Target, an HGPRTase-like protein: MDRLKQSLLDAPIIEKDGYHYFVHPISDGVPMLEPELLREIVIRIIRKAELDEVDKIVTPAAMGIHISTAVSLMTDIPIVVIRKREYGLPGEVALSQETGYSENEMYINDVHEGDRVLVLDDVLSTGGTLRAITDALEQTGADVADVLAVIKKAGPNELDDTDMDVRTLINVDVADGEVVVVDDQGDH

Starting minibinder, 66 residues: RKKIRKIYIYLAKKFLKPSKEVLTLDQFIDKAFEEAEKVDAEELEEKRDEILAFIKFLYIFYLNAQ

Folding the sequences together gives this model.
């Protein structure tokens, strides 16, 4: 229960242009992701997320993949990975133009009307990615059962003006060059 | 296929939490089969070997949750 929190409190901090950013195994792939930390995160996701009758876990590349893979193995729920690569397969949906969000087009494949989906990501920061994903999933006619991110970064985000609820495991900020836990309600 | 998902999700939600008494692997297997039978006895009988493999995998997470 404390491994995720401690890993964030101990995270390396880098400075760029006067801003401080934490670097964490879940969000950045470095430092090394220990199995015990990943298992704790998976346990917390399984306890918190709505999994009943979920057909697919939908996750954006790249840093949602390892988390979603581990959850898939514990639940037998397949994964759909949202990628920048367009394949042109039937039913493919683009994220960029329908949501007003786009710096890079991403594409959803193999999500169909009536699918019940869990959206799973590593970090909620601005919320633009998760908003774009859920809007695109609505176009497919899928039912979004739950939306979950492991880490929430403090600050204003695009979801503040919406009815969209994103569950998170831990909420953090960077203050005075250090990671601080803003709210432990991420345990919900 | 959805029947086995129900067993996996049920077992994970049931056992991946703190407890006062940490079961041995053999005790955990016995208990997990008892619980799986409550969910879907027919599916358990049909796919017993696959479900046993899952239970052993789940045990690693079970220990991590303690």
């Amino acid at each position: 229960m404390d491994r995720l929190k401690q890993s964030l409190l101990d995270a390396p901090i880098i400075e760029k242009d006067g801003y401080h950013y934490f670097v964490h195994p879940i969000s950045d792939g470095v430092p090394m992701l220990e199995p015990e930390l990943l298992r704790e995160i998976v346990i917390r996701i399984i306890r918190k997320a709505e999994l009943d009758e979920v057909d697919k876990i939908v996750t954006p590349a790249a840093m949602g993949i390892h988390i979603s893979t581990a959850v898939s193995l514990m639940t037998d729920i397949p994964i759909v990975v949202i990628r920048k690569r367009e394949y042109g397969l039937p039913g493919e949906v683009a994220l960029s133009q329908e949501t007003g969000y786009s710096e890079n087009e991403m594409y959803i494949n193999d999500v169909h009307e009536g699918d019940r989906v869990l959206v799973l990501d590593d970090v909620l920061s601005t919320g633009g990615t998760l908003r774009a994903i859920t809007d695109a999933l609505e176009q497919t006619g899928a039912d979004v059962a739950d939306v979950l991110a492991v880490i929430k970064k403090a600050g204003p985000n695009e979801l503040d003006d919406t009815d969209m609820d994103v569950r998170t495991l831990i909420n953090v900020d960077v203050a005075d060059g250090e990671v601080v836990v803003v709210d432990d309600q991420g345990d919900h | 296929r959805k029947k086995i998902r129900k067993i996996y999700i049920y077992l994970a939600k049931k056992f991946l939490k703190p407890s006062k008494e940490v079961l041995t692997l053999d005790q955990f297997i016995d208990k997990a089969f008892e619980e799986a039978e409550k969910v879907d006895a027919e599916e358990l009988e049909e796919k017993r070997d696959e479900i046993l493999a899952f239970i052993k995998f789940l045990y690693i997470f079970y220990l991590n949750a303690q």

The site was a largely helical patch of the target, with Val42, Ile43, Ile46, Leu51, Leu73 and Met74 forming a hydrophobic surface bordered by Glu36, Arg39, Glu53, Asp55 and Asp76. The binder met it mainly through helices 1 and 4. All structures and binding changes here were computed, with nothing measured at the bench. Each trial mutated the best binder so far, called the baseline.

## Trial 1: N64Q

Asn64, on binder helix 4, hydrogen-bonded to target Arg39 and the Glu36 backbone, and also leaned on Arg39. Modeling suggested that, upon N64Q, the binder gained affinity, and this became the baseline. Gln64 kept those hydrogen bonds and packed against target Glu36 and Ile43, while binder Leu16 picked up target Ile46 and Arg47. The extra methylene probably let the side chain reach hydrophobic surface without giving up its polar partners.

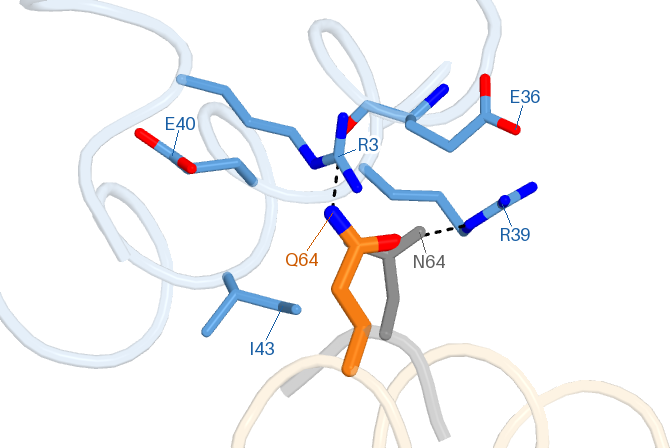
N64Q, with the old side chain gray, the new one orange, and target residues including Glu36, Arg39 and Ile43 blue. The close-ups each come from a single predicted structure, whose polar contacts are dashed; only those that persist from model to model count as bonds in the text.

## Trial 2: K17G

Lys17, in a binder loop, only grazed target Arg47. With glycine there, binding was expected to stay level with the baseline, so the mutation was dropped. Gly17 was just as marginal a contact, suggesting that the lysine side chain contributed little.

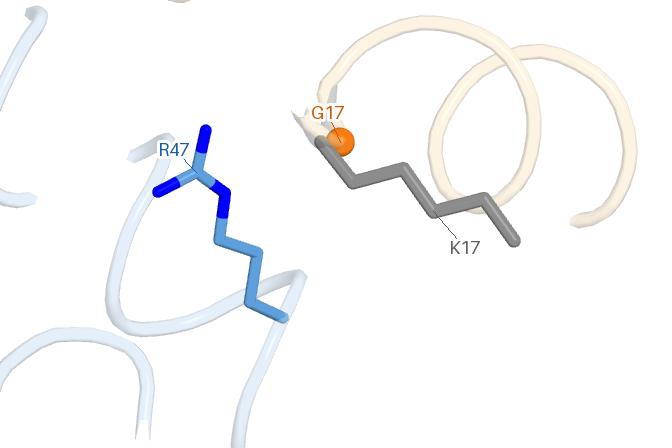
K17G beside target Arg47.

## Trial 3: K17V and I60P

Binder Lys17 brushed target Arg47, while Ile60 on helix 4 rested against target Arg39. With K17V and I60P, predicted binding came out stronger, and both were carried forward. Val17 still only skimmed Arg47, Pro60 hardly reached Arg39, and binder Gln64 now packed against that arginine. Proline usually strains a helix and may have adjusted this one near its end, but neither mutation was tested alone, so neither can take the credit.

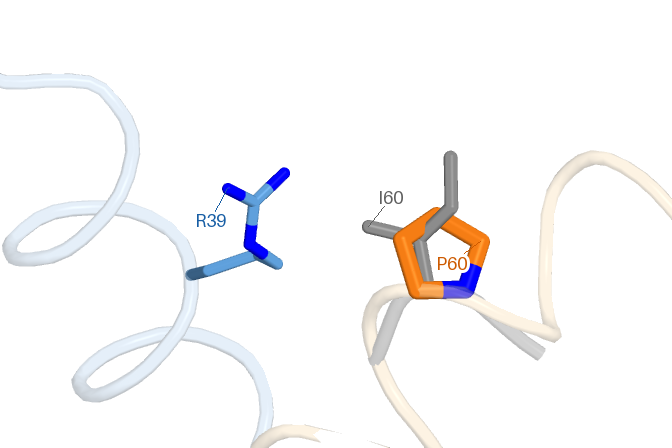
I60P beside target Arg39.

## Trial 4: Y8H

Tyr8, on binder helix 1, lay against target Thr75 and Asp76. The model's verdict on Y8H was improved binding, and it joined the baseline. His8 kept both partners, and binder Ala12 gained contact with target Met74. The smaller ring may have let the helix settle more snugly.

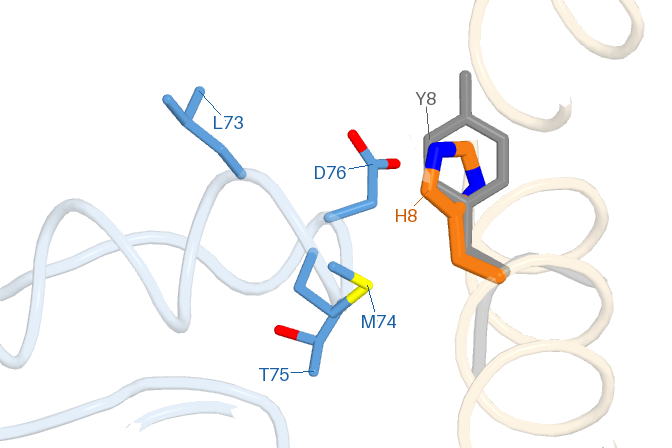
Y8H with target Leu73, Met74, Thr75 and Asp76.

## Trial 5: K56I

Lys56, on binder helix 4, had no consistent contact with the target. Predicted binding suffered with K56I, and lysine stayed. Ile56 made no lasting contact either, so the contacts did not explain the loss.

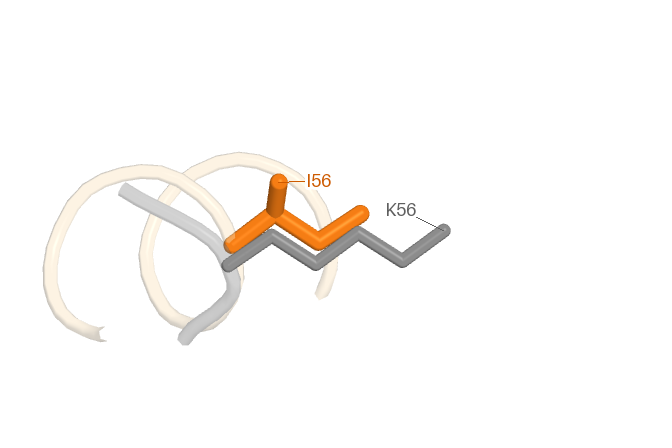
K56I, with no target residue near enough to draw.

## Trial 6: K31E and L63K

Neither Lys31 on binder helix 2 nor Leu63 on helix 4 steadily engaged the target. Modeling suggested that the double mutant retained its affinity, and the baseline stood. Neither new side chain found a partner, which probably explains why the altered charges mattered so little.

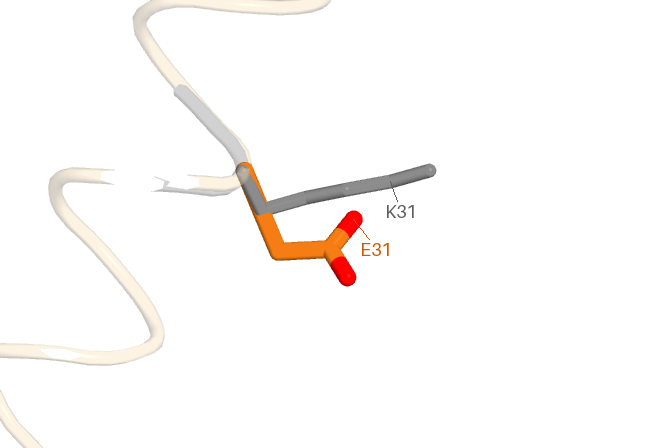
K31E, with no target residue in range.

## Trial 7: Q27E

Gln27 sat on binder helix 2, off the interface. For Q27E, binding was expected to hold level, and the mutation was not kept. Glu27 also stayed clear of the target, presumably too far away for its charge to count.

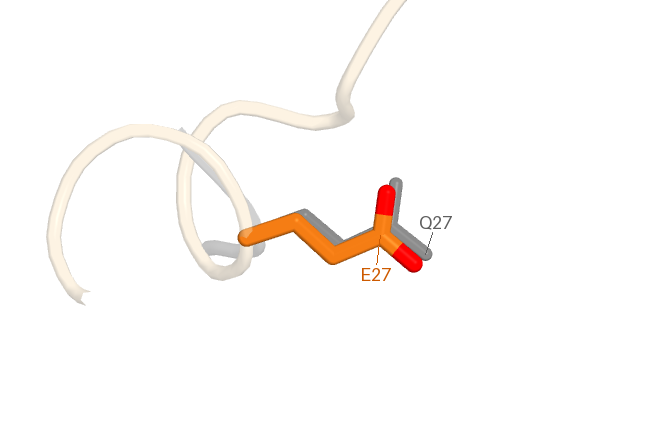
Q27E, with no target residue close enough to show.

## Trial 8: I9K

Ile9, on binder helix 1, nestled among target Leu51, Thr75 and Ile77. With I9K, predicted binding came out far weaker than the baseline. Lys9 traded that packing for a hydrogen bond to the Leu51 backbone, and among other shifts, binder Lys2 lost its salt bridge to target Asp55. A charged, flexible chain was probably a poor substitute for a branched hydrocarbon in this mostly nonpolar spot.

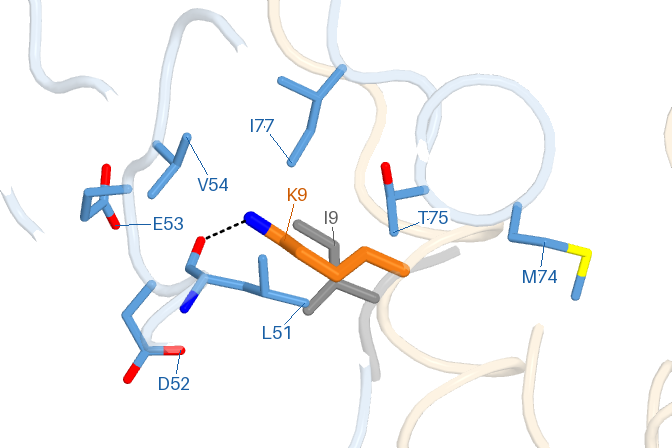
I9K among target residues including Leu51, Thr75 and Ile77.

## Trial 9: I9R

Binder Ile9, still against target Leu51, Thr75 and Ile77 in the baseline, was next changed to arginine. The model reported severely impaired binding, so isoleucine remained. Arg9 hydrogen-bonded to the backbone of target Val54 and still touched Thr75 and Ile77, but lost Leu51. As with lysine, a new hydrogen bond apparently could not pay for disrupted hydrophobic packing.

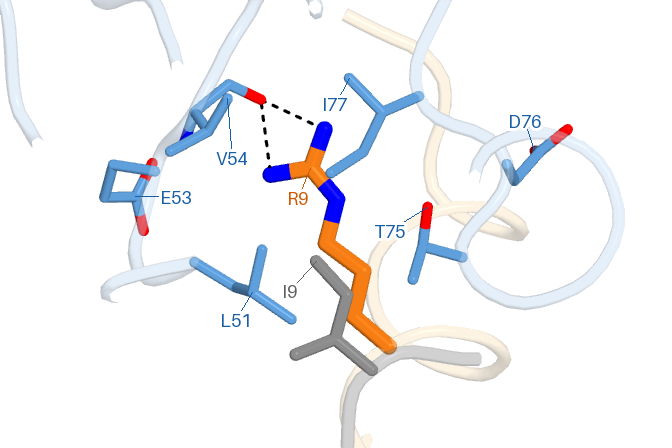
I9R with target Leu51, Val54, Thr75 and Ile77.

## Trial 10: E37K

Glu37, on binder helix 2, had no regular target partner. Predicted binding was unaffected by the charge reversal, which was not adopted. Lys37 found no partner either. The backbone hydrogen bond from binder Ala65 to target Arg47 disappeared, suggesting that it was dispensable.

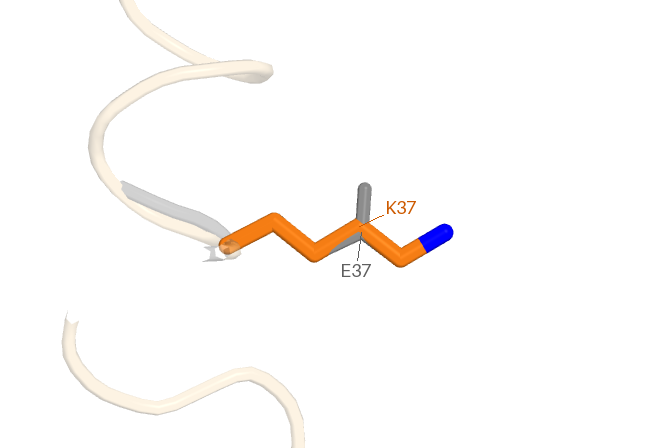
E37K, with no target residue nearby to draw.

## Trial 11: K31E

Binder Lys31, outside the interface, was now mutated alone. Modeling suggested that affinity was retained, leaving the baseline unchanged. Glu31 formed no stable contact, consistent with trial 6 and with a position indifferent to charge.

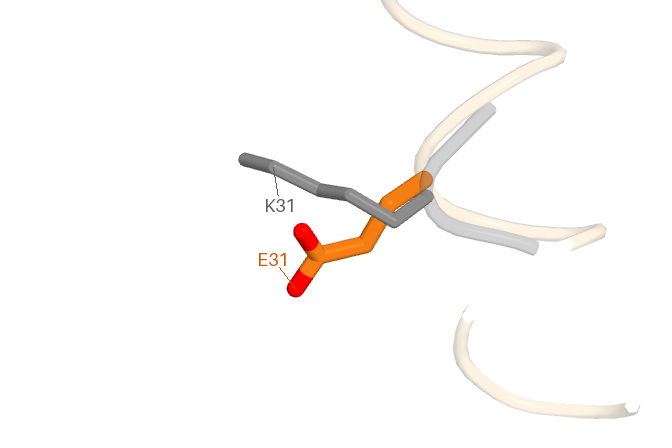
K31E alone, with no target residue in range.

## Trial 12: Q64N

Binder Gln64 hydrogen-bonded to the backbone of target Glu36 and packed against Glu36, Arg39 and Ile43. On reverting to asparagine, binding was expected to decrease, so glutamine stayed. Asn64 held Glu36 and Arg39 but fell short of Ile43, and binder Lys13 lost its contacts with target Ile46, Ala49 and Leu51. This mirrored trial 1 and supported the idea that reach mattered here.

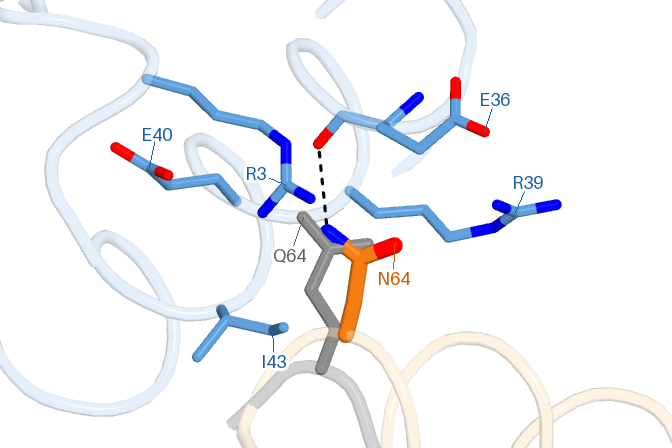
Q64N with target Glu36, Arg39 and Ile43.

## Trial 13: L16V

Leu16, in a binder loop, lay against target Ile43 and Ile46, with its backbone hydrogen-bonded to Arg47. With L16V, computed binding came out about equal to the baseline, and leucine was kept. Val16 preserved all those contacts, while binder Ala12 shifted from target Met74 to Ile46. A smaller branched side chain apparently sufficed.

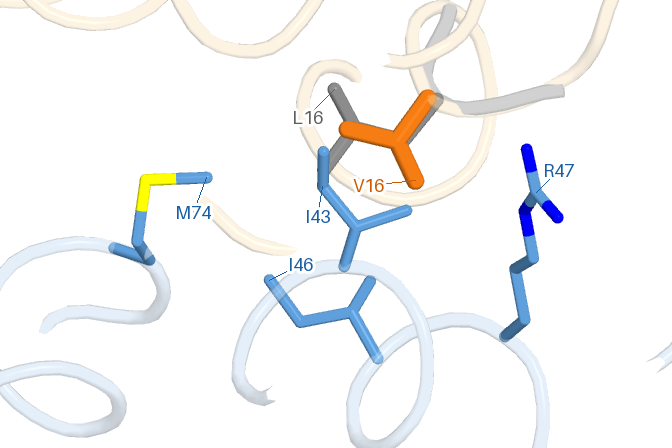
L16V with target Ile43, Ile46, Arg47 and Met74.

## Trial 14: L16M

The same Leu16, against target Ile43 and Ile46, was changed to methionine. The model indicated impaired binding, and the mutation was discarded. Met16 kept leucine's contacts and even reached target Met74, so touching more did not help. The bond from binder Ala65 to target Arg47 was lost, but that also happened harmlessly with valine. A long, flexible chain may simply have fitted less well than a branched one.

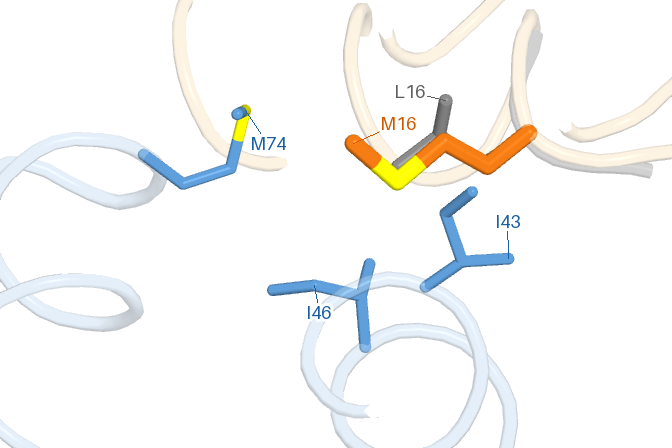
L16M with target Ile43, Ile46 and Met74.

## Trial 15: L58F and F61M

On binder helix 4, Leu58 touched target Met74, and Phe61 spanned target Arg39, Val42, Ile43 and Met74. Predicted binding suffered badly with L58F and F61M, and neither was kept. Both new residues had the same partners as before, though binder Ala12 moved from target Met74 to Ile46. The contacts did not explain so large a loss. Poorer shape matching was plausible, but either mutation, or both, could have been responsible.

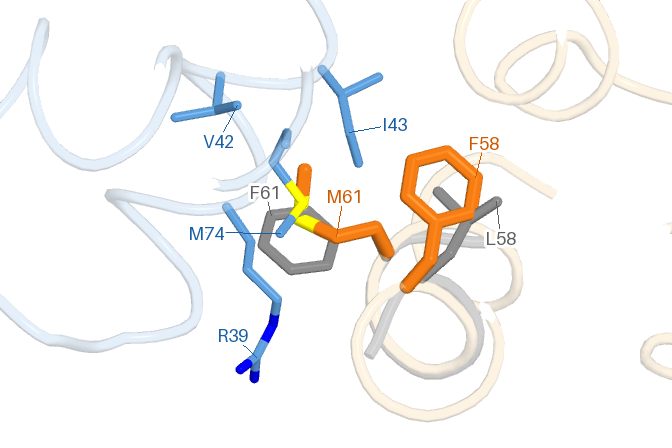
L58F and F61M with target Arg39, Val42, Ile43 and Met74.

## Trial 16: H8S

Binder His8 rested on target Thr75 and Asp76. Modeling suggested that, upon H8S, the binder lost affinity, so histidine stayed. Ser8 reached only Thr75, and new contacts with Asp76 from binder Ile4 and Arg5 did not compensate. Since histidine also outperformed tyrosine, a medium-sized ring seemed the best fit of the three.

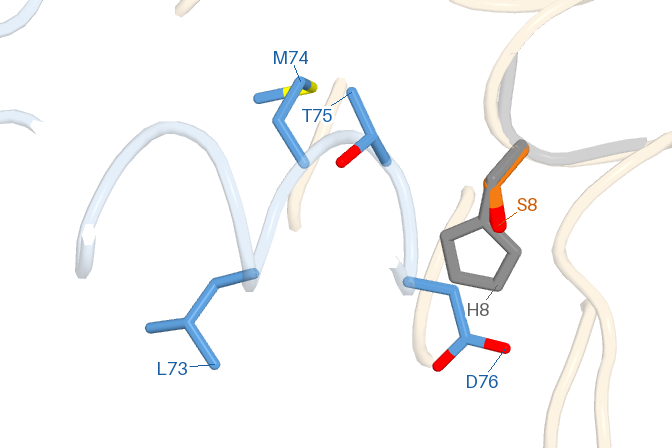
H8S with target Leu73, Met74, Thr75 and Asp76.

## Trial 17: R5E

Arg5, on binder helix 1, hydrogen-bonded to the backbone of target Asp76 and lay along Asp76 and Ile77. For R5E, binding was expected to fall sharply, and the baseline stood. Glu5 had no sustained target contact, and binder Lys2 and Lys13 lost their salt bridge and hydrogen bonds, respectively. Repulsion from this acidic edge of the target probably compounded the loss of arginine's own interactions.

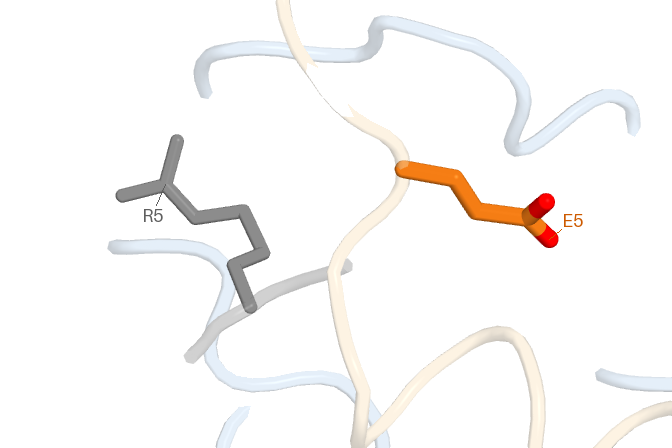
R5E, with the old binder laid onto the new pose and no target residue close enough to draw.

## Trial 18: R5M

Binder Arg5, with its hold on target Asp76 and Ile77, was replaced by methionine. Predicted binding came out far weaker, and arginine was retained. Met5 still packed against both residues but made no hydrogen bond to the Asp76 backbone. Taken with R5E, this suggested that the position needed arginine's hydrogen bonding, its positive charge, or both.

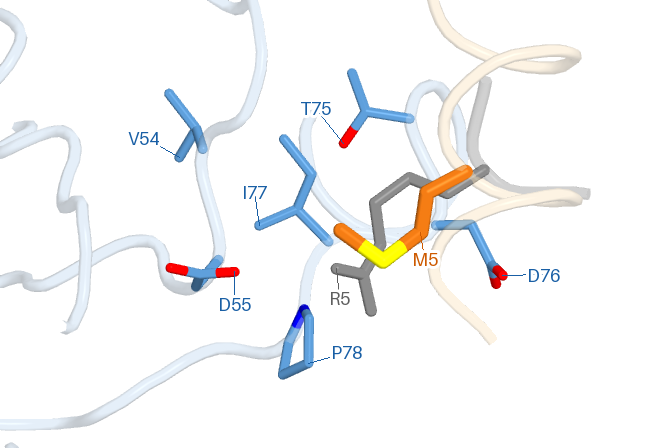
R5M with target residues including Asp55, Asp76 and Ile77.

## The final design

The best design came from trial 4 and carried Y8H, K17V, I60P and N64Q. It was predicted to bind far better than the start, with a confidently modeled interface.

Final sequence: RKKIRKIHIYLAKKFLVPSKEVLTLDQFIDKAFEEAEKVDAEELEEKRDEILAFIKFLYPFYLQAQ

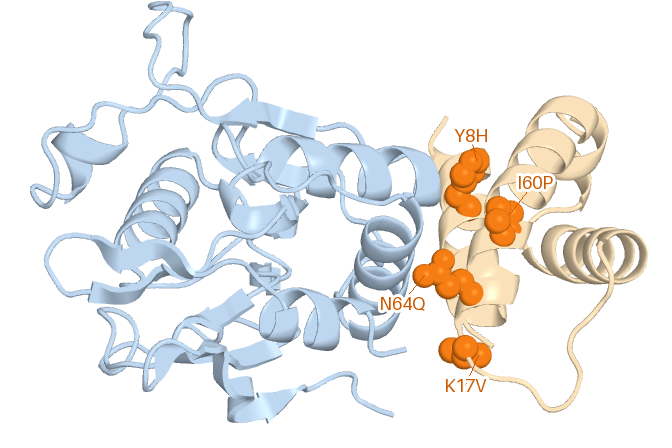
The final complex, with the target pale blue, the binder pale orange and the side chains that differ from the start as orange spheres.

On binder helix 1, the predictions favored arginine at position 5 against target Asp76, a compact histidine ring at 8, and hydrophobic isoleucine at 9 among target Leu51, Thr75 and Ile77. Binder Arg1, Lys2 and Lys6 paired with target Asp76, Asp55 and Glu53, and binder Lys13 bonded to the target backbone, though none of these was mutated.

Elsewhere, they favored leucine or valine at binder position 16 and glutamine at 64, long enough to link target Glu36 and Ile43. Binder Phe54, Phe57, Leu58 and Phe61 supplied the hydrophobic cover for target Met74, while charge changes on helix 2 offered nothing. The predictions argued against an acidic or purely hydrophobic residue at 5, serine at 8, a positive charge at 9, methionine at 16, isoleucine at 56, the L58F and F61M pair, and a shorter amide at 64.